The target is a bacterial pleckstrin homology domain-containing protein from Bacteroidota. Its site is an exposed strand edge, flanked by hydrophobic side chains and several lysines and arginines.

Target sequence: MPIDLLTEFSVTEKVINEDGKELFEMFLAKEEPIVLFYRHTRDKVIFTDRKIIAIDIQGLTGKKKEFRMFPYSKITSYSVETAGTFDWDSDLKIWVSGVGVFGVKLGKKIDIKEIGKFLSEKVK

Starting minibinder, 63 residues: SEEEEAREKMEEVMAEVMESSDDLDEDEAFEAFAKAMGKYRNENDELYLTLSQESFEEYFEEA

In silico complex, binder last:
């Protein structure tokens, strides 16, 4: 059965120095560390201690922002699909209770296994 | 409902930003809105929340 995604993000690079944190720091509580931070041109996906923050830069000029905050307690399931078929990029899908399914396409440099391990610890 | 309370909060914050935004441009107004909603979200840390600048600006124009 085909899965209808509410939205899809694409990320190709892991951020290791918190560069760009100011874009979303108003959504971080006082003691909420960034654990994983990935980006590409228009998209950023951040895994914090409490939630996923997904950012899409929209509009004709590429300056209008959309923020989505996915608390781990609202994630009912997720799937990770490694490359090795007709698609060279890996796919992550996240089911959010009462909302829908979000997709994340991961460039080949992204270690999807670290994401899978992290989610296995946060999503019950 | 948590979703209804969040929507009511968004409308409340929107109204506050509109009242105080005579000297703010659209980007500054959205940043004020996002900061207030971020604080609300951090106080309700199981809340799914989406904030769209385009939707904010469309609502801002209609008011």

All structures and outcomes here are computed predictions, and none comes from a laboratory measurement.

In the starting model, binder L49, L51 and Q53 pair their backbones with target M69, F67 and K65. Each variant is compared with the template, the best design so far, and mutations always refer to the binder.

With D27->Y and Y48->R, the modelled interface deteriorates sharply, leaving no reliable pose. The mutations remove a salt bridge to target K64 and a ring resting on target F70 and V99. Arginine may also be repelled by target R68, but the effects cannot be separated.

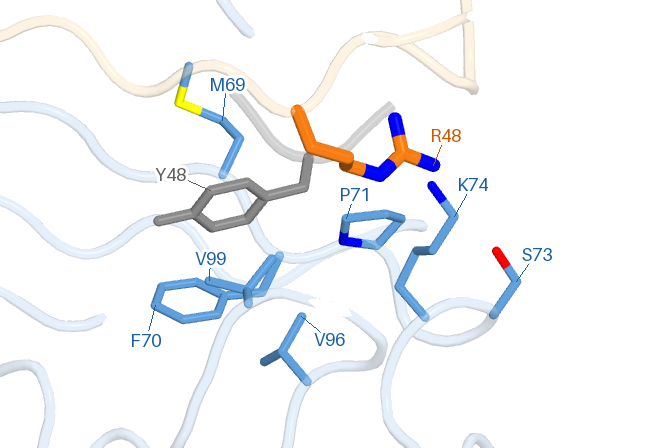
Y48->R overlaid on the template pose near target F70 and V99, with the old side chain gray, the new one orange and target residues blue. In every panel, a dashed line is a polar contact in that particular model; the text goes by what most predictions agree on, which may be fewer bonds.

The calculation strongly disfavors E2->N, N42->A, Y48->H and L49->Y, and the binder's placement becomes uncertain. Asparagine lacks the charge that paired with target K74, alanine has no side-chain donor for the backbone of target L28, and the residues touching target F70 and M69 both change shape.

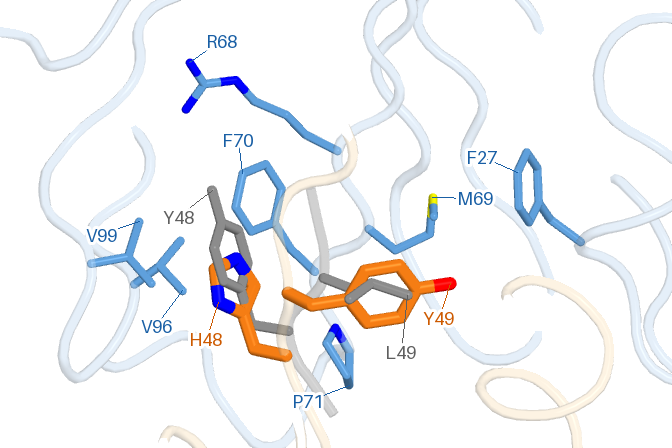
Y48->H and L49->Y beside target M69, F70 and V99.

Combining E26->R, Y48->F, L49->V and E54->M is also heavily disfavored, with no dependable complex. Binder position 26 reverses its charge beside target K64, and phenylalanine lacks the hydroxyl that tyrosine can offer target R68. Either could contribute.

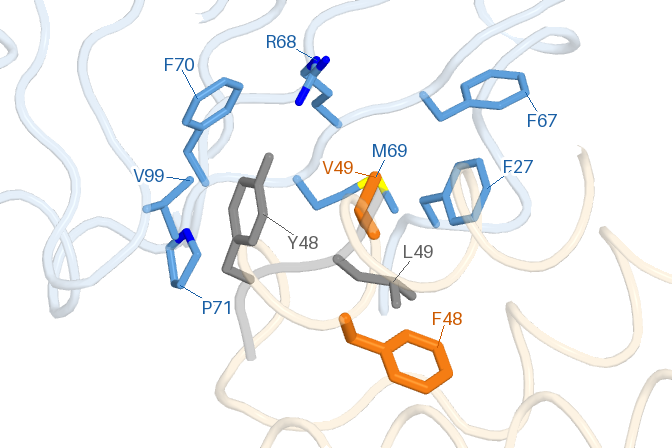
Y48->F and L49->V overlaid on the template pose near target R68, M69 and F70.

Under L49->P and T50->S, the modelled interface deteriorates severely and no clear pose emerges. Proline has no amide hydrogen, so it plausibly breaks the strand pairing with target M69. Serine also removes a methyl group from a side chain lying against target E66 and R68.

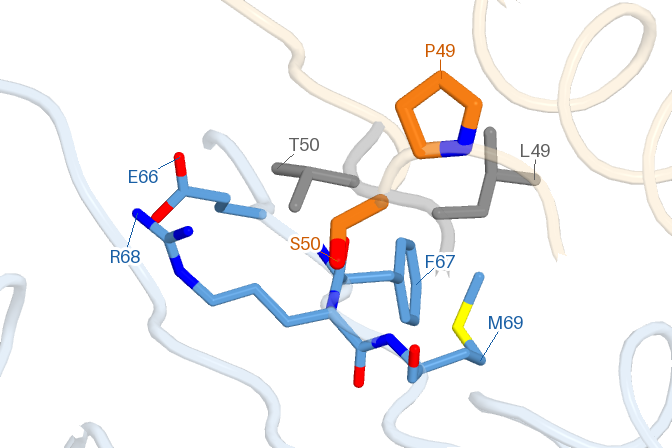
L49->P and T50->S overlaid on the template pose along target E66 to M69.

The pair K39->R and Q53->M is strongly disfavored by the calculation, which cannot settle the binder in place. Binder K39 only grazes target M26, whereas binder Q53 hydrogen-bonds to the backbone of target K65. Losing that polar side chain is the likelier cause.

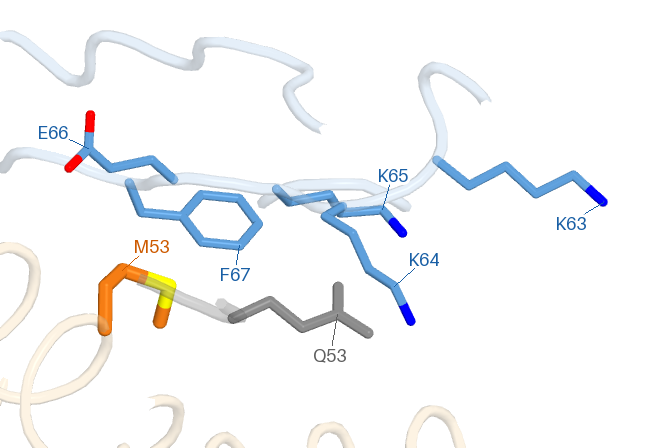
Q53->M overlaid on the template pose near target K64 and K65.

A34->V, N42->W, D45->A and E57->P bring another large deterioration, without a trustworthy pose. They remove the acids paired with target R50 and K64, put a bulky ring where asparagine met the backbone of target L28, and introduce proline into a binder helix.

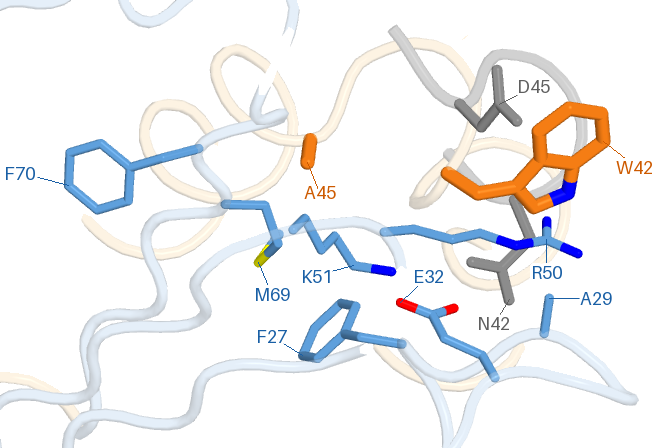
N42->W and D45->A overlaid on the template pose near target A29 and R50.

With R41->I, E46->D, L49->M and L51->V, the modelled interface improves. Binder R41 sat close to the like charge of target K51, while isoleucine nestles against target F27 and M69. Binder V51 keeps its backbone pairing and its contact with target F27, and now also leans on target F67. Binder M49 preserves the pairing with target M69, and position 46 trades a hydrogen bond to target K74 for one to S73. Less repulsion and better hydrophobic coverage probably explain the gain, though no mutation is isolated. All four enter the template.

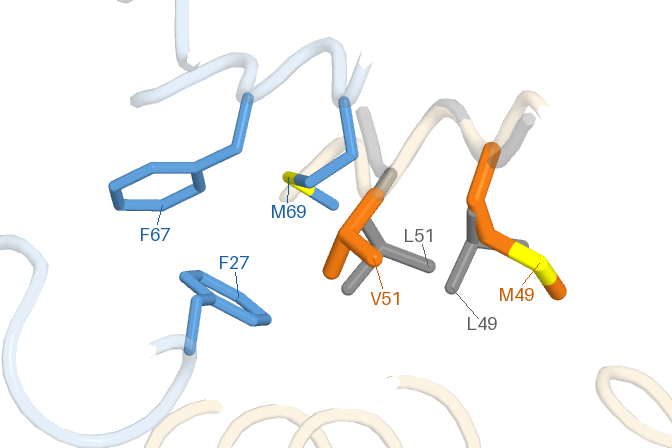
L51->V and L49->M against target F27, F67 and M69.

On this template, D46->S, L47->F, V51->G and E57->Q are strongly disfavored, and the pose is unresolved. Glycine withdraws the side chain covering target F27 and F67 and may loosen the binder strand, while glutamine gives up a salt bridge to target K64.

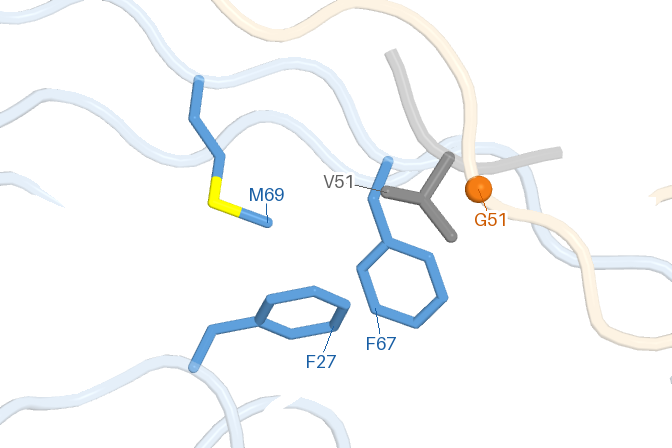
V51->G beside target F27, F67 and M69.

The modelled interface deteriorates greatly with Y48->I and S52->A, which yield no credible placement. Binder S52 has only marginal contacts, so suspicion falls on position 48, where a beta-branched isoleucine may fit target F70 and V99 poorly.

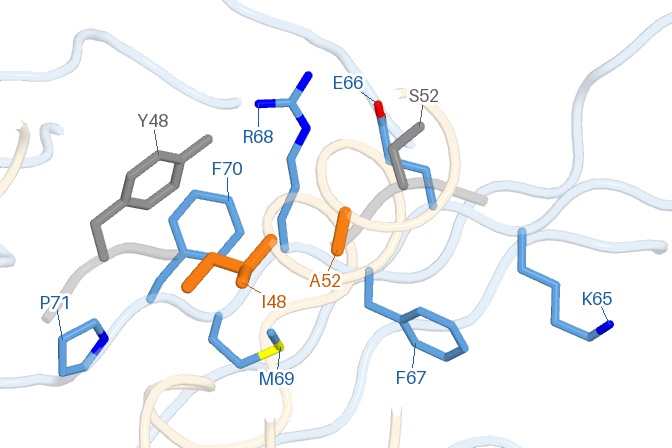
Y48->I and S52->A overlaid on the template pose near target E66, R68 and F70.

Y48->L with E54->D leaves the modelled interface about level, and the template stands. Leucine loses the hydrogen bond to target R68 but stays on F70, exchanging target V99 for P71, K74 and V96. Binder position 54 remains peripheral. A suitably shaped aliphatic side chain can apparently stand in for the ring.

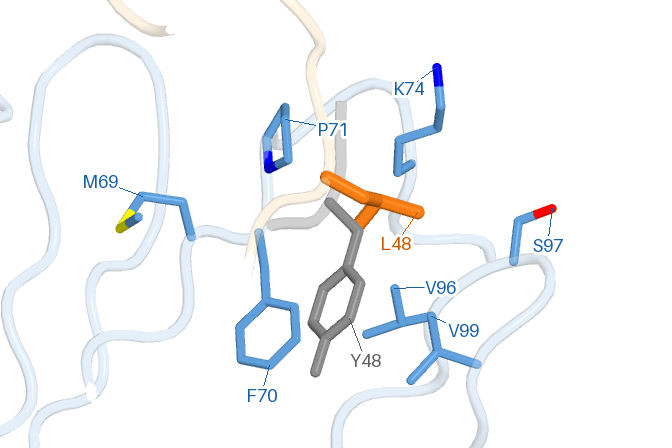
Y48->L among target F70, P71, K74 and V96.

The calculation favors Q53->E with A63->Q. Glutamate retains the backbone pairing with target K65 and adds a salt bridge to that lysine, a hydrogen bond to the backbone of target K64, and contact with K63. Binder position 63 has no lasting contact before or after, so the acid in this lysine-rich stretch is the probable source of the gain. Elsewhere, binder E2 settles onto target G98 and V99, while binder F30 and T50 lose packing. Both mutations carry forward.

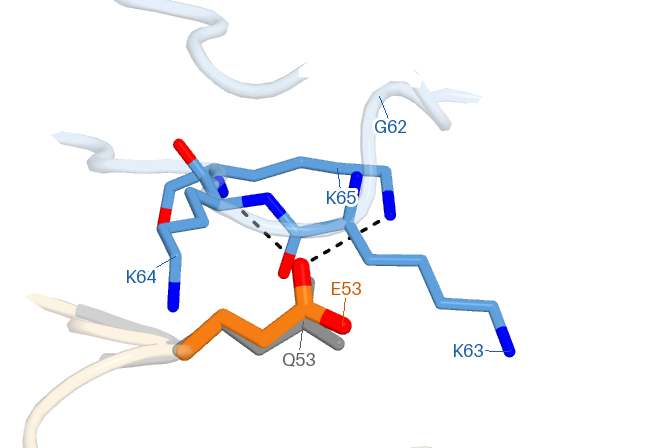
Q53->E beside target K63, K64 and K65.

Y48->P and S55->A are disfavored relative to the new template. Proline touches target P71, K74, V96 and V99 but gives up F70 and R68, and binder E2 loses its hold on target G98 and V99. Binder position 55 stays off the interface. Since leucine dispensed with target R68 at little cost, the loss of F70 or the constrained backbone may matter more.

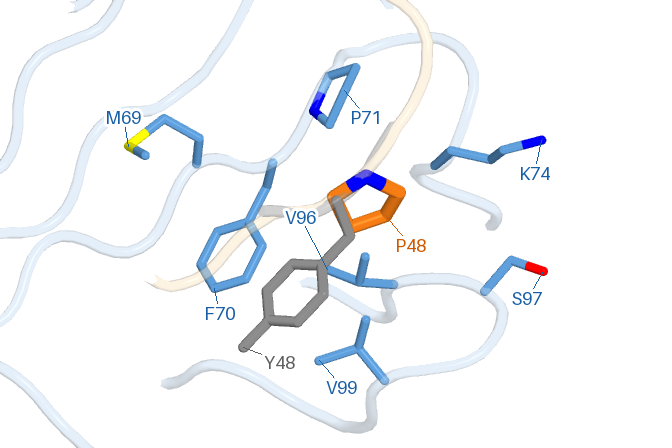
Y48->P near target F70, P71, V96 and V99.

With E3->L and D45->P, the modelled interface deteriorates. Binder position 3 only brushes the target in either form, but proline abolishes the salt bridge to target R50, and binder D27 loses its bridge to target K63. Poorer charge pairing is a reasonable explanation.

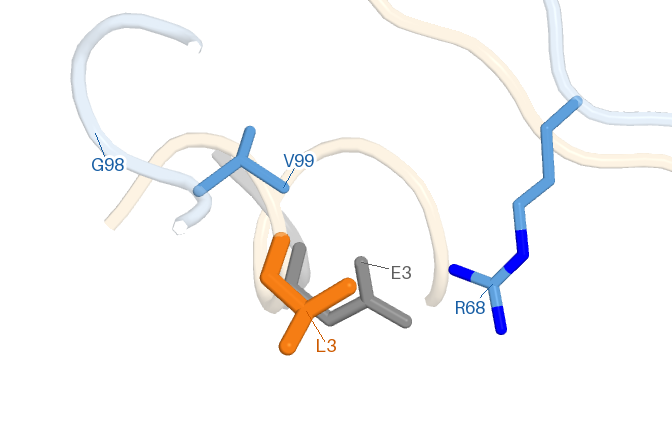
E3->L near target R68, G98 and V99.

The variant carrying A34->E, D46->E, Y48->F and M49->R is heavily disfavored and has no reliable arrangement. It places charges where nonpolar side chains met target M26 and M69, and burying those charges is likely to be costly.

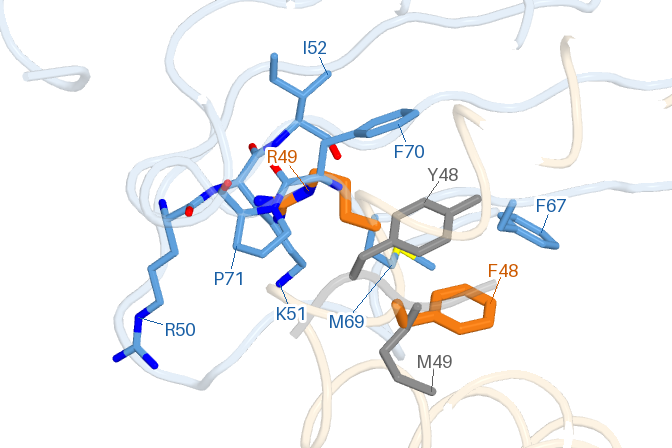
Y48->F and M49->R overlaid on the template pose near target K51, M69 and F70.

For D27->W, A34->Y, Y48->H and S52->H, the modelled interface deteriorates sharply. Tryptophan forfeits the salt bridge to target K63 and finds no steady partner. The histidines stay in contact but lose hydrogen bonds to target R68 and E66. Binder Y34 spreads over target M26, F27 and F67, and binder H48 bonds to the backbone of target M69, yet these additions evidently do not compensate.

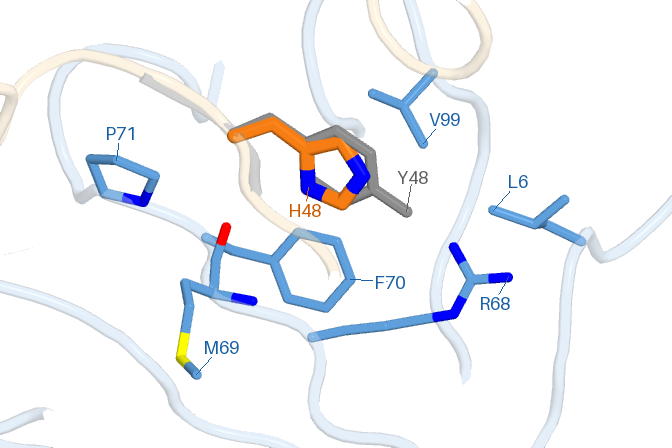
Y48->H among target R68, M69, F70 and V99.

The calculation strongly disfavors A34->V, I41->M, N42->S and M49->K, finding no convincing pose. Lysine brings charge next to target M69, and serine may be too short to reach the backbone of target L28 and A29. The other mutations reshape the surface facing target M26 and F27.

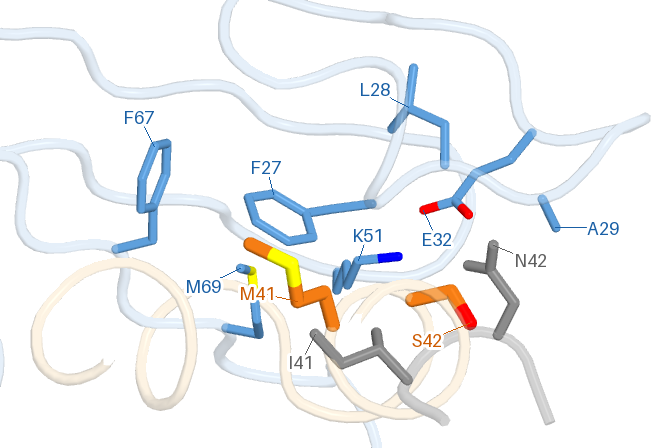
N42->S and I41->M overlaid on the template pose near target F27, L28 and A29.

E2->F and S52->D leave the predicted binding essentially unchanged and are not retained. Phenylalanine replaces the salt bridge to target K74 with packing against K74 and S97, keeping the contacts with G98 and V99. Aspartate turns a hydrogen bond with target E66 into a like-charge encounter. The mutations may offset each other, or both may matter little.

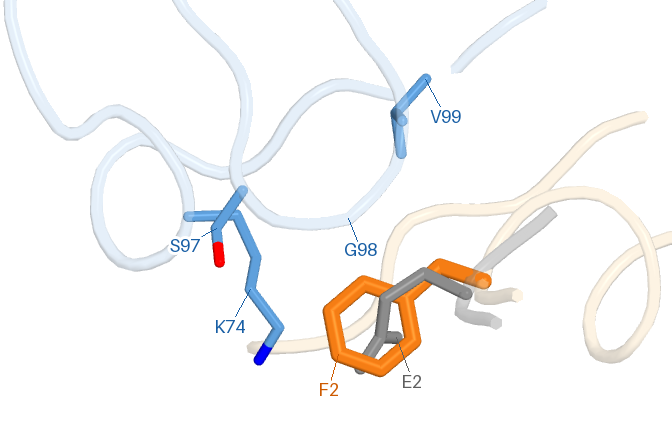
E2->F against target K74, S97, G98 and V99.

The best design overall carries R41->I, E46->D, L49->M, L51->V, Q53->E and A63->Q, and the calculation strongly favors it over the start, with a confidently predicted interface.

Final sequence: SEEEEAREKMEEVMAEVMESSDDLDEDEAFEAFAKAMGKYINENDDLYMTVSEESFEEYFEEQ

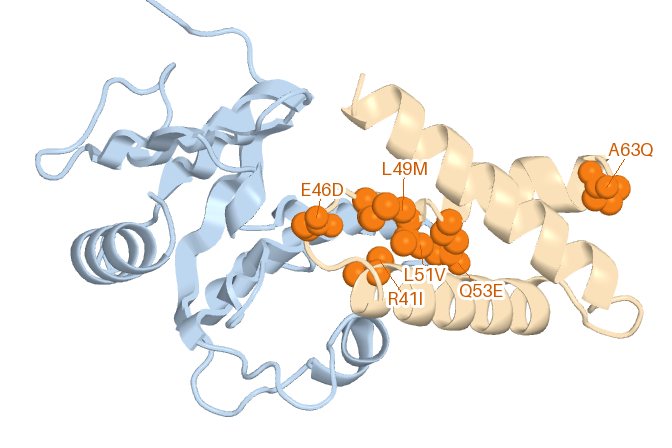
The final complex, with the target pale blue, the binder pale orange and the side chains that differ from the start as orange spheres.

The predictions favor a binder that pairs its backbone with target M69, F67 and K65 through positions 49, 51 and 53. Around that strand they favor nonpolar binder residues, A34, I41, M49 and V51, over target M26, F27, F67 and M69, with tyrosine or leucine at position 48 to reach target F70. Acids suit the basic rim, with binder E53 meeting target K65, D27 meeting K63 and D45 meeting R50, while binder N42 engages the backbone of target L28 and A29. Binder position 2 appears to accept either an acid or an aromatic ring.

Because the mutations come in groups, what to avoid is less certain. The disfavored variants point to proline or glycine in the binder strand, proline in the loop before it, charges on the hydrophobic patch, and removal of the acids that face the target's lysines and arginines.